The binder covers a surface of loops and a few strand residues on an Xrcc1 N-terminal domain-containing protein from Sar, and the sequence here may be just one domain of it. The binder is a 90-residue miniprotein that presents its second and third helices to this surface. All structures and binding outcomes below are predicted from models of the complex, not measured.

Target: MPADLVSKKDGGRVLMVSSLDENHPGENIIDGSEHSYWISTGLYPQEILLQLSSPSKISSVKISTTNVKSVRVEACADDTPVNFKCLAEGSLDEKSGRLQLKELRCNDQGEPSAYVKVLILSGWHDFCSVHRVVIE

Starting binder: NDDIVDVDEIDEDEEDVAEKARQVIRLAKRIKANKDEVLANSESGEKLQKLIAIVSKVLRNPELPEDLRKELISYKKFAIHLYTEVVANQ

This is the structural model for those sequences.
């Protein structure tokens, strides 16, 4: 079975979120549960910066969300998170009142990535939530 | 009608933004008073999302009195958190 490269229990980290509700921090999205979540408190675009447990090549990013319309995944092979390249883009269907589940298949990478940025470019409503991010 | 989140009771064609805001606040108060029942009903998510959209439209009106605006901002935050919790528990 593929391991989750960003799982909190295995050393993954959420380094930054572009907006924050103090009761729903970014770390909730990598704790292995869809019952905890991060909620946006600002305008699109929203950004979530992740550090993988170790540098790895990425096959897919799976997300559980509400109200997200378009999303882009970028990755960085450098030891600092400054030079990002696009790995995947996608759109999510409106699921009024229900979780959206999306798998984004990533482009081939020349080098292992240390950081991943999830960019929420637009939404179906003026807020969104992310409940889980799994990187394989 | 036992529907705690009955967004159809809001008159979306109401031209008086203060009256529309008062209708929304009345509904939001009922939802808050019955939070546990709303959270337990998986059908609440779609209705809460509609309510949040209505609140957002009202908040965009520059004629909305400031006291009602402050109240609606507070209830919008509450509704967003309740909606997200409903969805998370499905």
């Amino acid at each position: 079975m593929p391991a989750d490269l960003v799982s909190k229990k295995d050393g993954g980290r959420v380094l930054m979120v572009s907006s924050l509700d103090e009761n729903h921090p970014g770390e909730n999205i990598i704790d292995g549960s869809e019952h905890s979540y991060w909620i946006s408190t600002g305008l699109y675009p929203q950004e979530i910066l992740l550090q993988l447990s170790s540098p790895s090549k990425i096959s897919s990013v799976k997300i559980s969300t509400t109200n997200v319309k378009s999303v882009r995944v970028e990755a960085c092979a450098d030891d600092t998170p400054v030079n990002f390249k696009c790995l995947a883009e996608g759109s999510l269907d409106e699921k009024s009142g229900r979780l959206q589940l999306k798998e984004l298949r990533c482009n081939d990478q020349g080098e292992p990535s240390a950081y991943v940025k999830v960019l929420i470019l637009s939404g179906w409503h003026d807020f969104c939530s992310v409940h889980r991010v799994v990187i394989e | 009608n036992d529907d705690i989140v009955d967004v159809d009771e809001i008159d979306e064609d109401e031209e008086d933004v203060a009256e529309k805001a008062r209708q929304v606040i009345r509904l939001a108060k009922r939802i808050k008073a019955n939070k546990d029942e709303v959270l337990a009903n998986s059908e609440s998510g779609e209705k809460l999302q509609k309510l949040i959209a209505i609140v957002s439209k009202v908040l965009r009106n520059p004629e909305l009195p400031e006291d009602l605006r402050k109240e609606l901002i507070s209830y919008k935050k509450f509704a967003i958190h309740l909606y997200t919790e409903v969805v998370a528990n499905q």

Replacements are always in the binder, and the residues they touch belong to the target. The starting binder is our initial lead.

The first design is Glu85→Gly + Ala88→Phe, on helix 3. Glu85 hydrogen-bonds to Tyr37, while Ala88 rests against His35 and Tyr37 and bonds to His35 through its backbone. The pair seems to diminish predicted affinity sharply. No reliable pose emerges; glycine may loosen the helix, or phenylalanine may be too bulky.

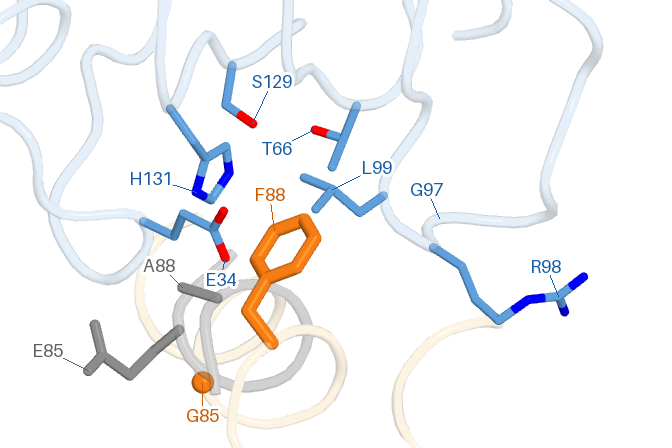
Ala88→Phe and Glu85→Gly near target Glu34, Leu99 and His131, with old side chains gray, new ones orange and target residues blue. Throughout, dashed lines are the polar contacts of just the one model drawn; a bond that most other predictions lack is treated as absent in the text.

Let's talk about His81→Asn + Val87→Ile. His81 hydrogen-bonds to Asp21 and touches Ile39, and Val87 lies against Thr66, Gly97, Arg98 and Leu99. Predicted binding hardly changes. Asn81 bonds to Asp21 and His24, and Ile87 keeps valine's neighbors, so both appear to be workable substitutes.

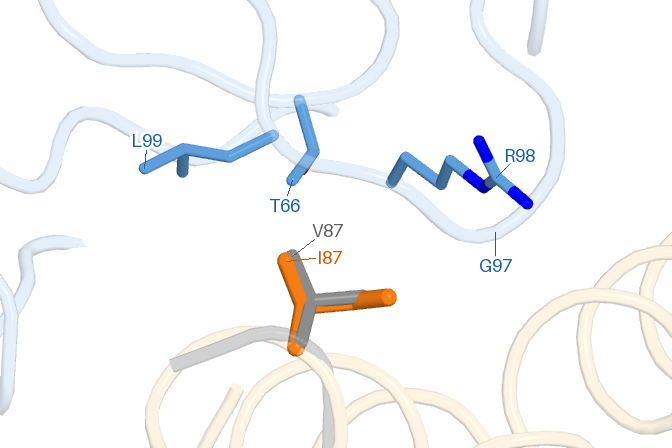
Val87→Ile beside target Thr66, Gly97, Arg98 and Leu99.

His81→Val + Glu85→Val + Val87→Tyr alters the partners of Asp21, Tyr37 and the Gly97 loop. In the model, this binder badly underperforms the current lead. The pose shifts, Val81 meets His24, Val85 has no lasting partner, and Tyr87 lies on Ser96 and Gly97. The binder's Lys76 also loses its salt bridge to Asp126. Tyrosine may not fit valine's space, though any of the three could be responsible.

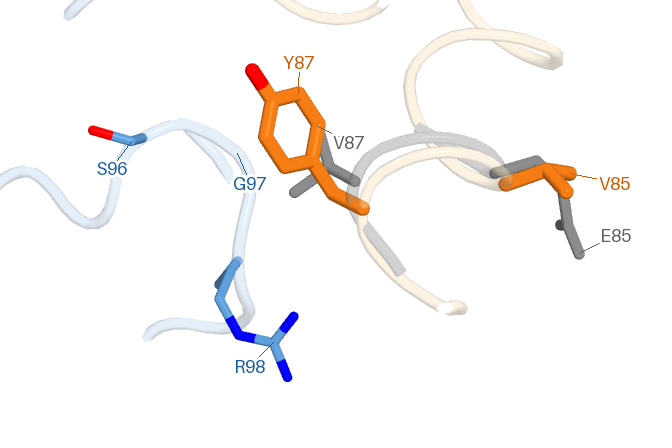
Val87→Tyr and Glu85→Val with target Ser96, Gly97 and Arg98, the old binder laid onto the new pose.

In Thr84→Leu + Glu85→Gln + Ala88→Val, the old residues all touch Tyr37, with Thr84 also meeting Ile39 and Ala88 meeting His35. Against the target, this form is predicted to perform worse than the current lead. Leu84 reaches farther, to Thr66 and Ser129, but the hydrogen bonds from positions 81, 85 and 88 disappear. Those losses may outweigh the extra packing.

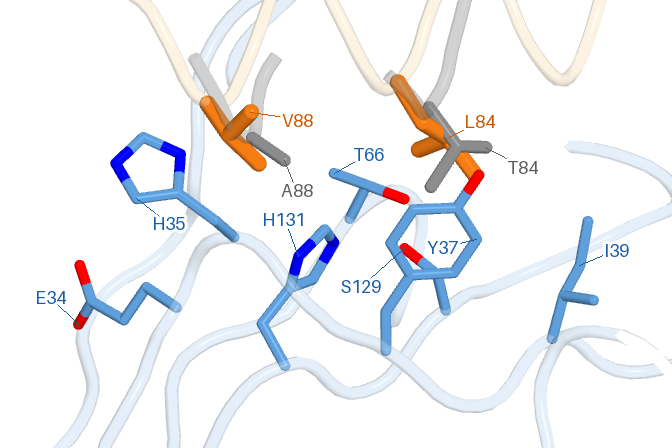
Thr84→Leu and Ala88→Val among target His35, Tyr37, Ile39, Thr66 and Ser129.

Glu46→His + Glu85→Leu replaces a helix 2 residue resting on Ser96, along with Tyr37's hydrogen-bond partner. On this prediction, binding would be much weaker. The model finds no convincing placement, so we cannot tell which glutamate is missed.

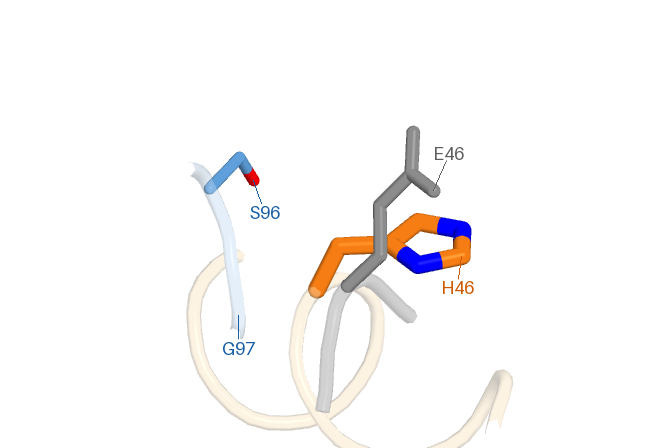
Glu46→His near target Ser96 and Gly97.

Next comes Ala53→Val + Lys76→Arg + Lys77→Met. Ala53 grazes His125, Lys76 pairs with Asp126, and Lys77 just reaches Asp21. Computed affinity falls far below the current lead's. There is no dependable pose, but disturbing the lysines that face target aspartates is one possible cause.

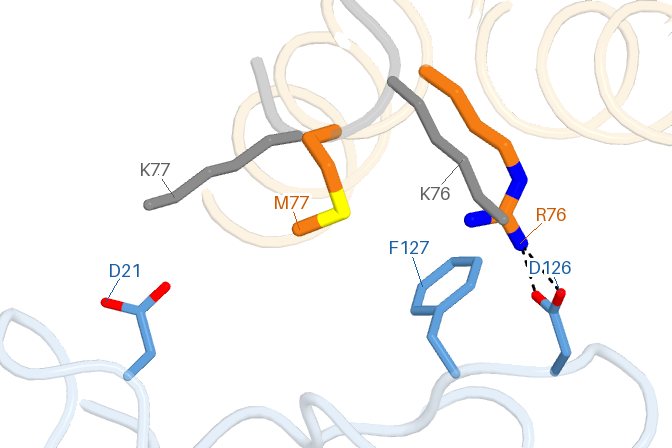
Lys76→Arg and Lys77→Met near target Asp21, Asp126 and Phe127.

Gly45→Lys + Glu46→Arg + Ala88→Asn changes residues that brush Gly97, rest on Ser96 and sit against His35 and Tyr37, respectively. The set seems to reduce predicted affinity greatly. With the binder's position uncertain, contacts offer no explanation, though long positive side chains could crowd the Ser96 loop.

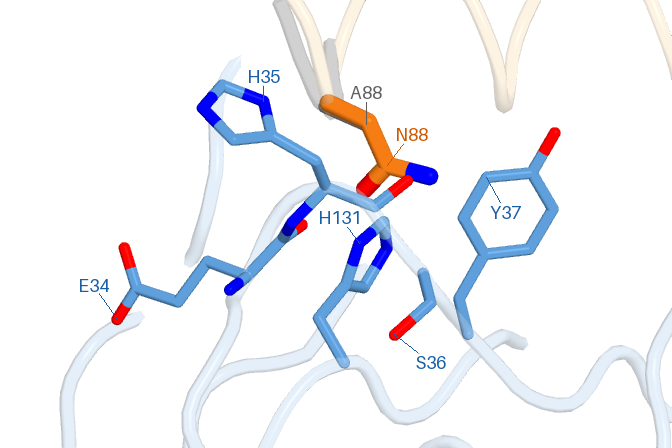
Ala88→Asn near target His35, Tyr37 and His131, the variant laid onto the earlier design's pose.

Consider Tyr83→Glu + Thr84→Ala. Tyr83 lies against Thr66, Gly97 and Phe127, and Thr84 against Tyr37 and Ile39. The pair hurts predicted binding. Glu83 hydrogen-bonds to Asn67 in place of the ring's packing, and Ala84 keeps only Tyr37. A polar contact probably cannot repay the lost nonpolar cover.

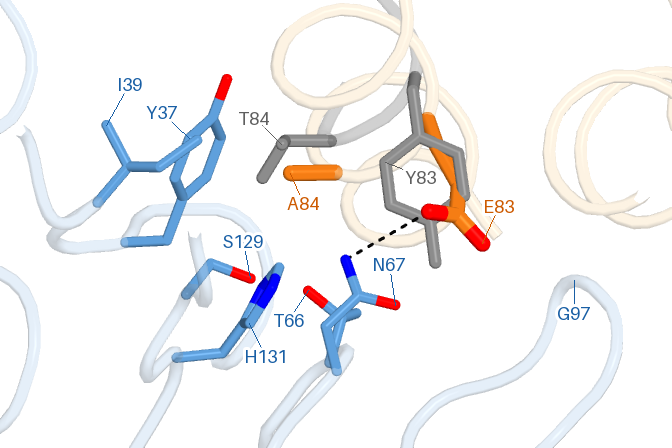
Thr84→Ala and Tyr83→Glu with target Tyr37, Ile39, Thr66 and Asn67.

Lys77→Thr + Tyr83→Val + Val87→Thr involves the light contact with Asp21 and the residues packed on Thr66 and Gly97. The modeled binder falls well short of the current lead. It has no settled pose, perhaps because a smaller residue at 83 and a more polar one at 87 cover that patch poorly.

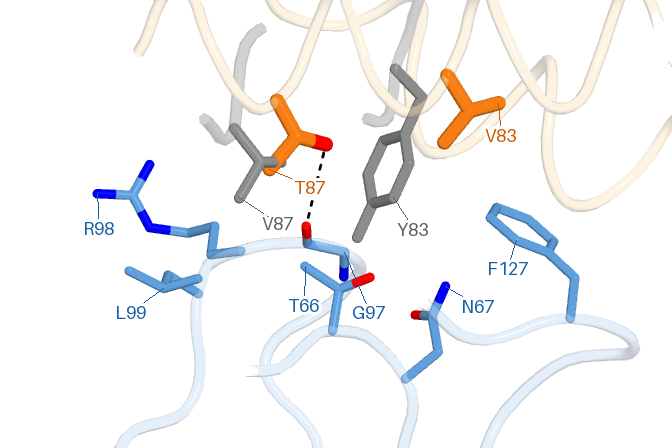
Val87→Thr and Tyr83→Val near target Thr66, Gly97, Leu99 and Phe127.

Val55→Ile changes a helix 2 residue with no regular target contact. This form is predicted to perform on a par with the current lead. Isoleucine stays clear of the target too, which probably explains the indifference.

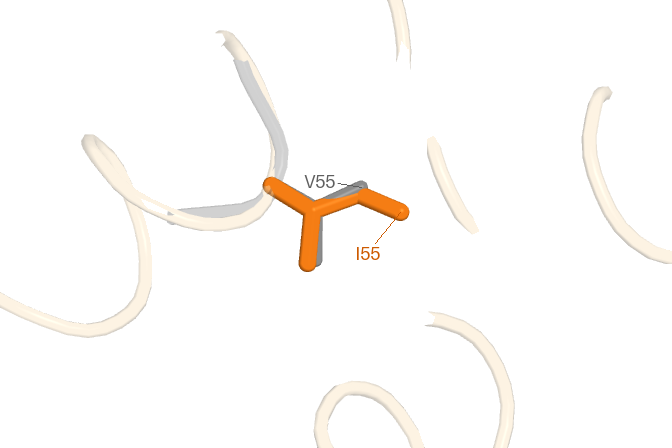
Val55→Ile, with no target residue close enough to draw.

In Ala53→Arg + His81→Glu + Tyr83→Phe, the old residues skim His125, contact Asp21 and Ile39, and cover Thr66, Gly97 and Phe127, respectively. On this prediction, binding would be stronger, and the design becomes the current lead. Arg53 forms a salt bridge with Glu94 and both bonds to and leans on His125. Phe83 retains the ring's packing, while Glu81 puts a negative charge near Asp21, normally a liability. Arginine's reach is a plausible source of the gain, but its contribution is not isolated.

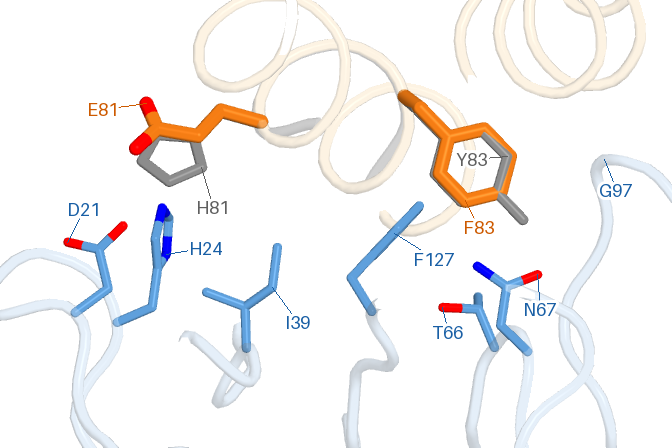
Tyr83→Phe and His81→Glu with target Asp21, His24, Thr66 and Phe127.

Now take Ala88→Val alone, where alanine fits against His35 and Tyr37. Computed affinity drops steeply relative to the current lead. Val88 touches only His35, without the backbone hydrogen bond. The binder's Glu85 loses Tyr37, and its Thr84 gains a bond to Tyr37 but leaves Ile39. The branched side chain likely unsettles this end of the helix.

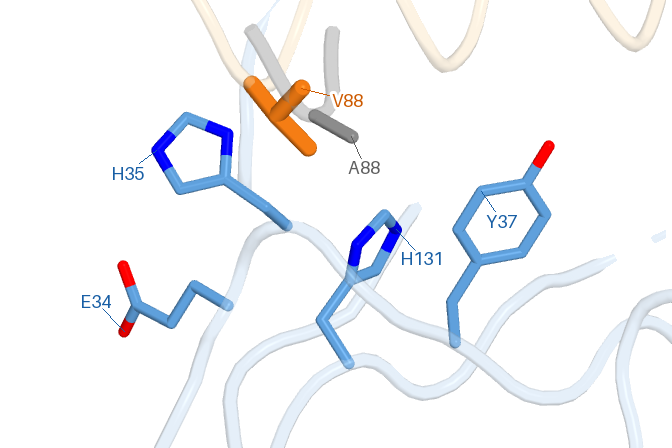
Ala88→Val beside target Glu34, His35, Tyr37 and His131.

Phe83→Asp replaces the ring lying on Thr66, Gly97 and Phe127. It seems to diminish predicted affinity severely. No credible pose remains. This lone replacement suggests that a short, charged side chain cannot stand in for the ring, in keeping with the earlier glutamate design.

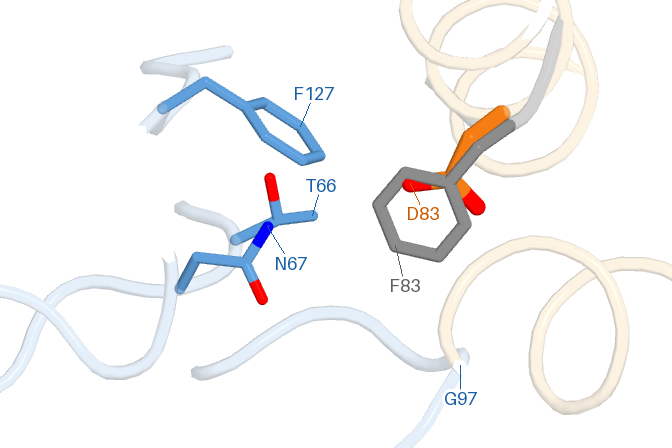
Phe83→Asp near target Thr66, Asn67, Gly97 and Phe127, the variant laid onto the earlier design's pose.

Let's turn to Thr84→Leu + Ala88→Val, where threonine touches Tyr37 and Ile39, and alanine His35 and Tyr37. The pair helps predicted binding and gives us a new lead. Leu84 spans Tyr37, Thr66 and Ser129, and Val88 rests on His35, although Glu85 loses its bond to Tyr37. Since valine alone fares so poorly, leucine makes the difference, probably through broader packing. The same pair loses ground earlier, with Gln85 and without Arg53, Glu81 and Phe83, so context evidently matters.

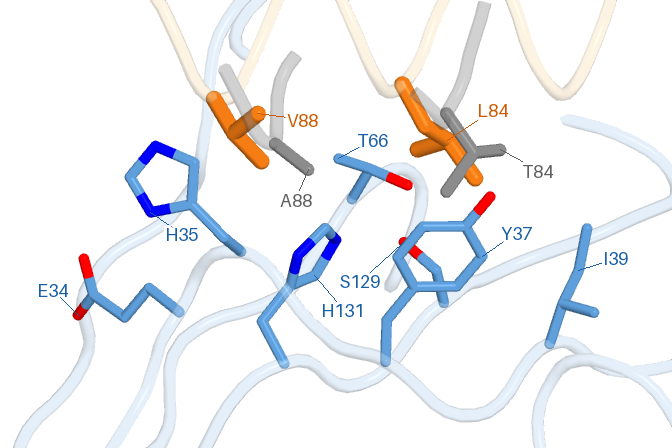
Thr84→Leu and Ala88→Val with target His35, Tyr37, Thr66 and Ser129.

Gln49→Leu replaces a helix 2 residue that hydrogen-bonds to Asn67, His125 and the backbone of Gly97. In the model, the binder outperforms the current lead and takes its place. Leu49 packs against Ser96, His125 and Phe127, while Arg53 loses its salt bridge to Glu94. Covering these rings with a nonpolar side chain apparently outweighs hydrogen bonds that water could also supply.

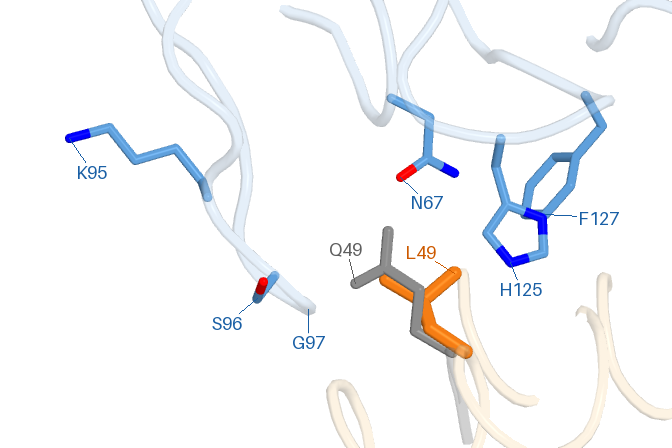
Gln49→Leu among target Asn67, Ser96, Gly97, His125 and Phe127.

Ile4→Leu + Val55→Ile + Glu85→Gln changes residues that have no lasting target contact in the current lead. This form is predicted to perform about as well, and the lead stays. The new residues make none either, so Glu85's acid appears dispensable here.

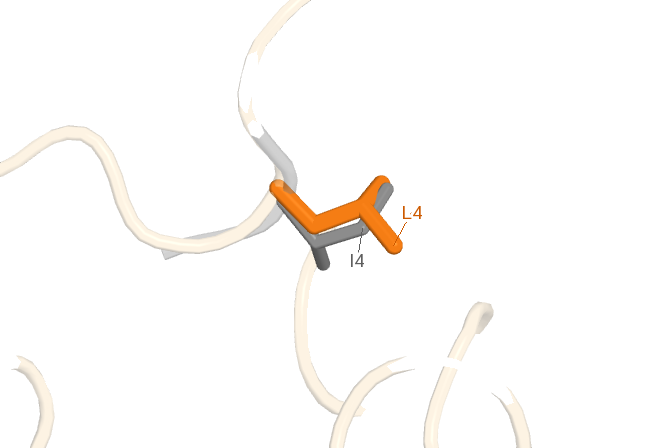
Ile4→Leu, with no target residue within drawing range.

Asp6→Gly + Glu9→Leu alters the binder's N-terminal loop, where neither residue engages the target. On this prediction, binding would be essentially no different, and the lead is kept. Both replacements remain off the interface, presumably too remote to matter.

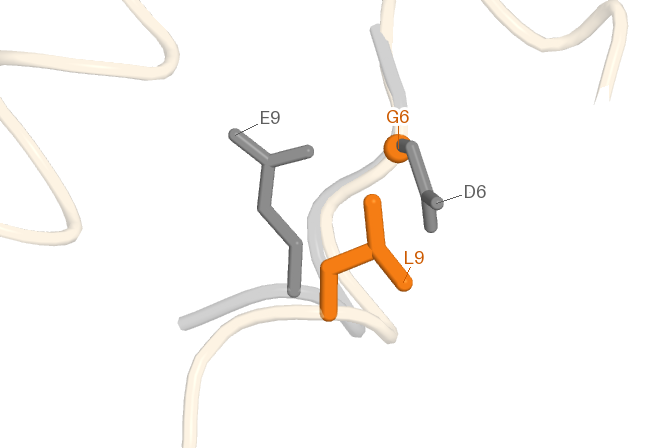
Asp6→Gly and Glu9→Leu, with no target residue near enough to show.

The best design overall carries Gln49→Leu + Ala53→Arg + His81→Glu + Tyr83→Phe + Thr84→Leu + Ala88→Val. It is predicted to bind far better than the starting binder, with a confidently modeled interface.

Final binder: NDDIVDVDEIDEDEEDVAEKARQVIRLAKRIKANKDEVLANSESGEKLLKLIRIVSKVLRNPELPEDLRKELISYKKFAIELFLEVVVNQ

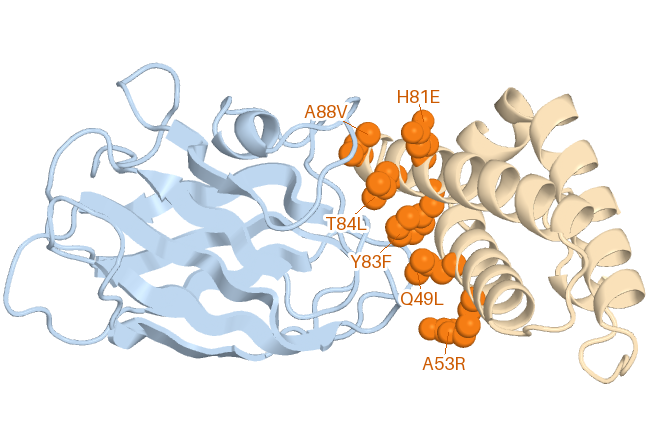
The final complex, with the target pale blue, the binder pale orange and side chains that differ from the start as orange spheres.

For this target, the predictions favor a nonpolar center. The binder's Leu49, Ile52, Ile80 and Phe83 gather around the target's Phe127, with an aromatic ring preferred at 83. Leucine at 84 covers Tyr37, Ile39, Thr66 and Ser129, and valine or isoleucine suits 87, beside Arg98 and Leu99. Position 88 takes alanine, or valine when accompanied by Leu84 in the later lead.

Polar residues line the edge. The binder's Ser56 and Lys76 engage Asp126, Lys77 pairs with Asp21, and Arg53 lies on His125 while bonding to the backbone of Trp124. Glu81 is carried along without evidence that it helps. The models argue against an acid at 83 and against valine at 88 on its own. More tentatively, since these come only in combinations, they discourage large rings at 87 or 88 and replacing Glu46 or the two lysines.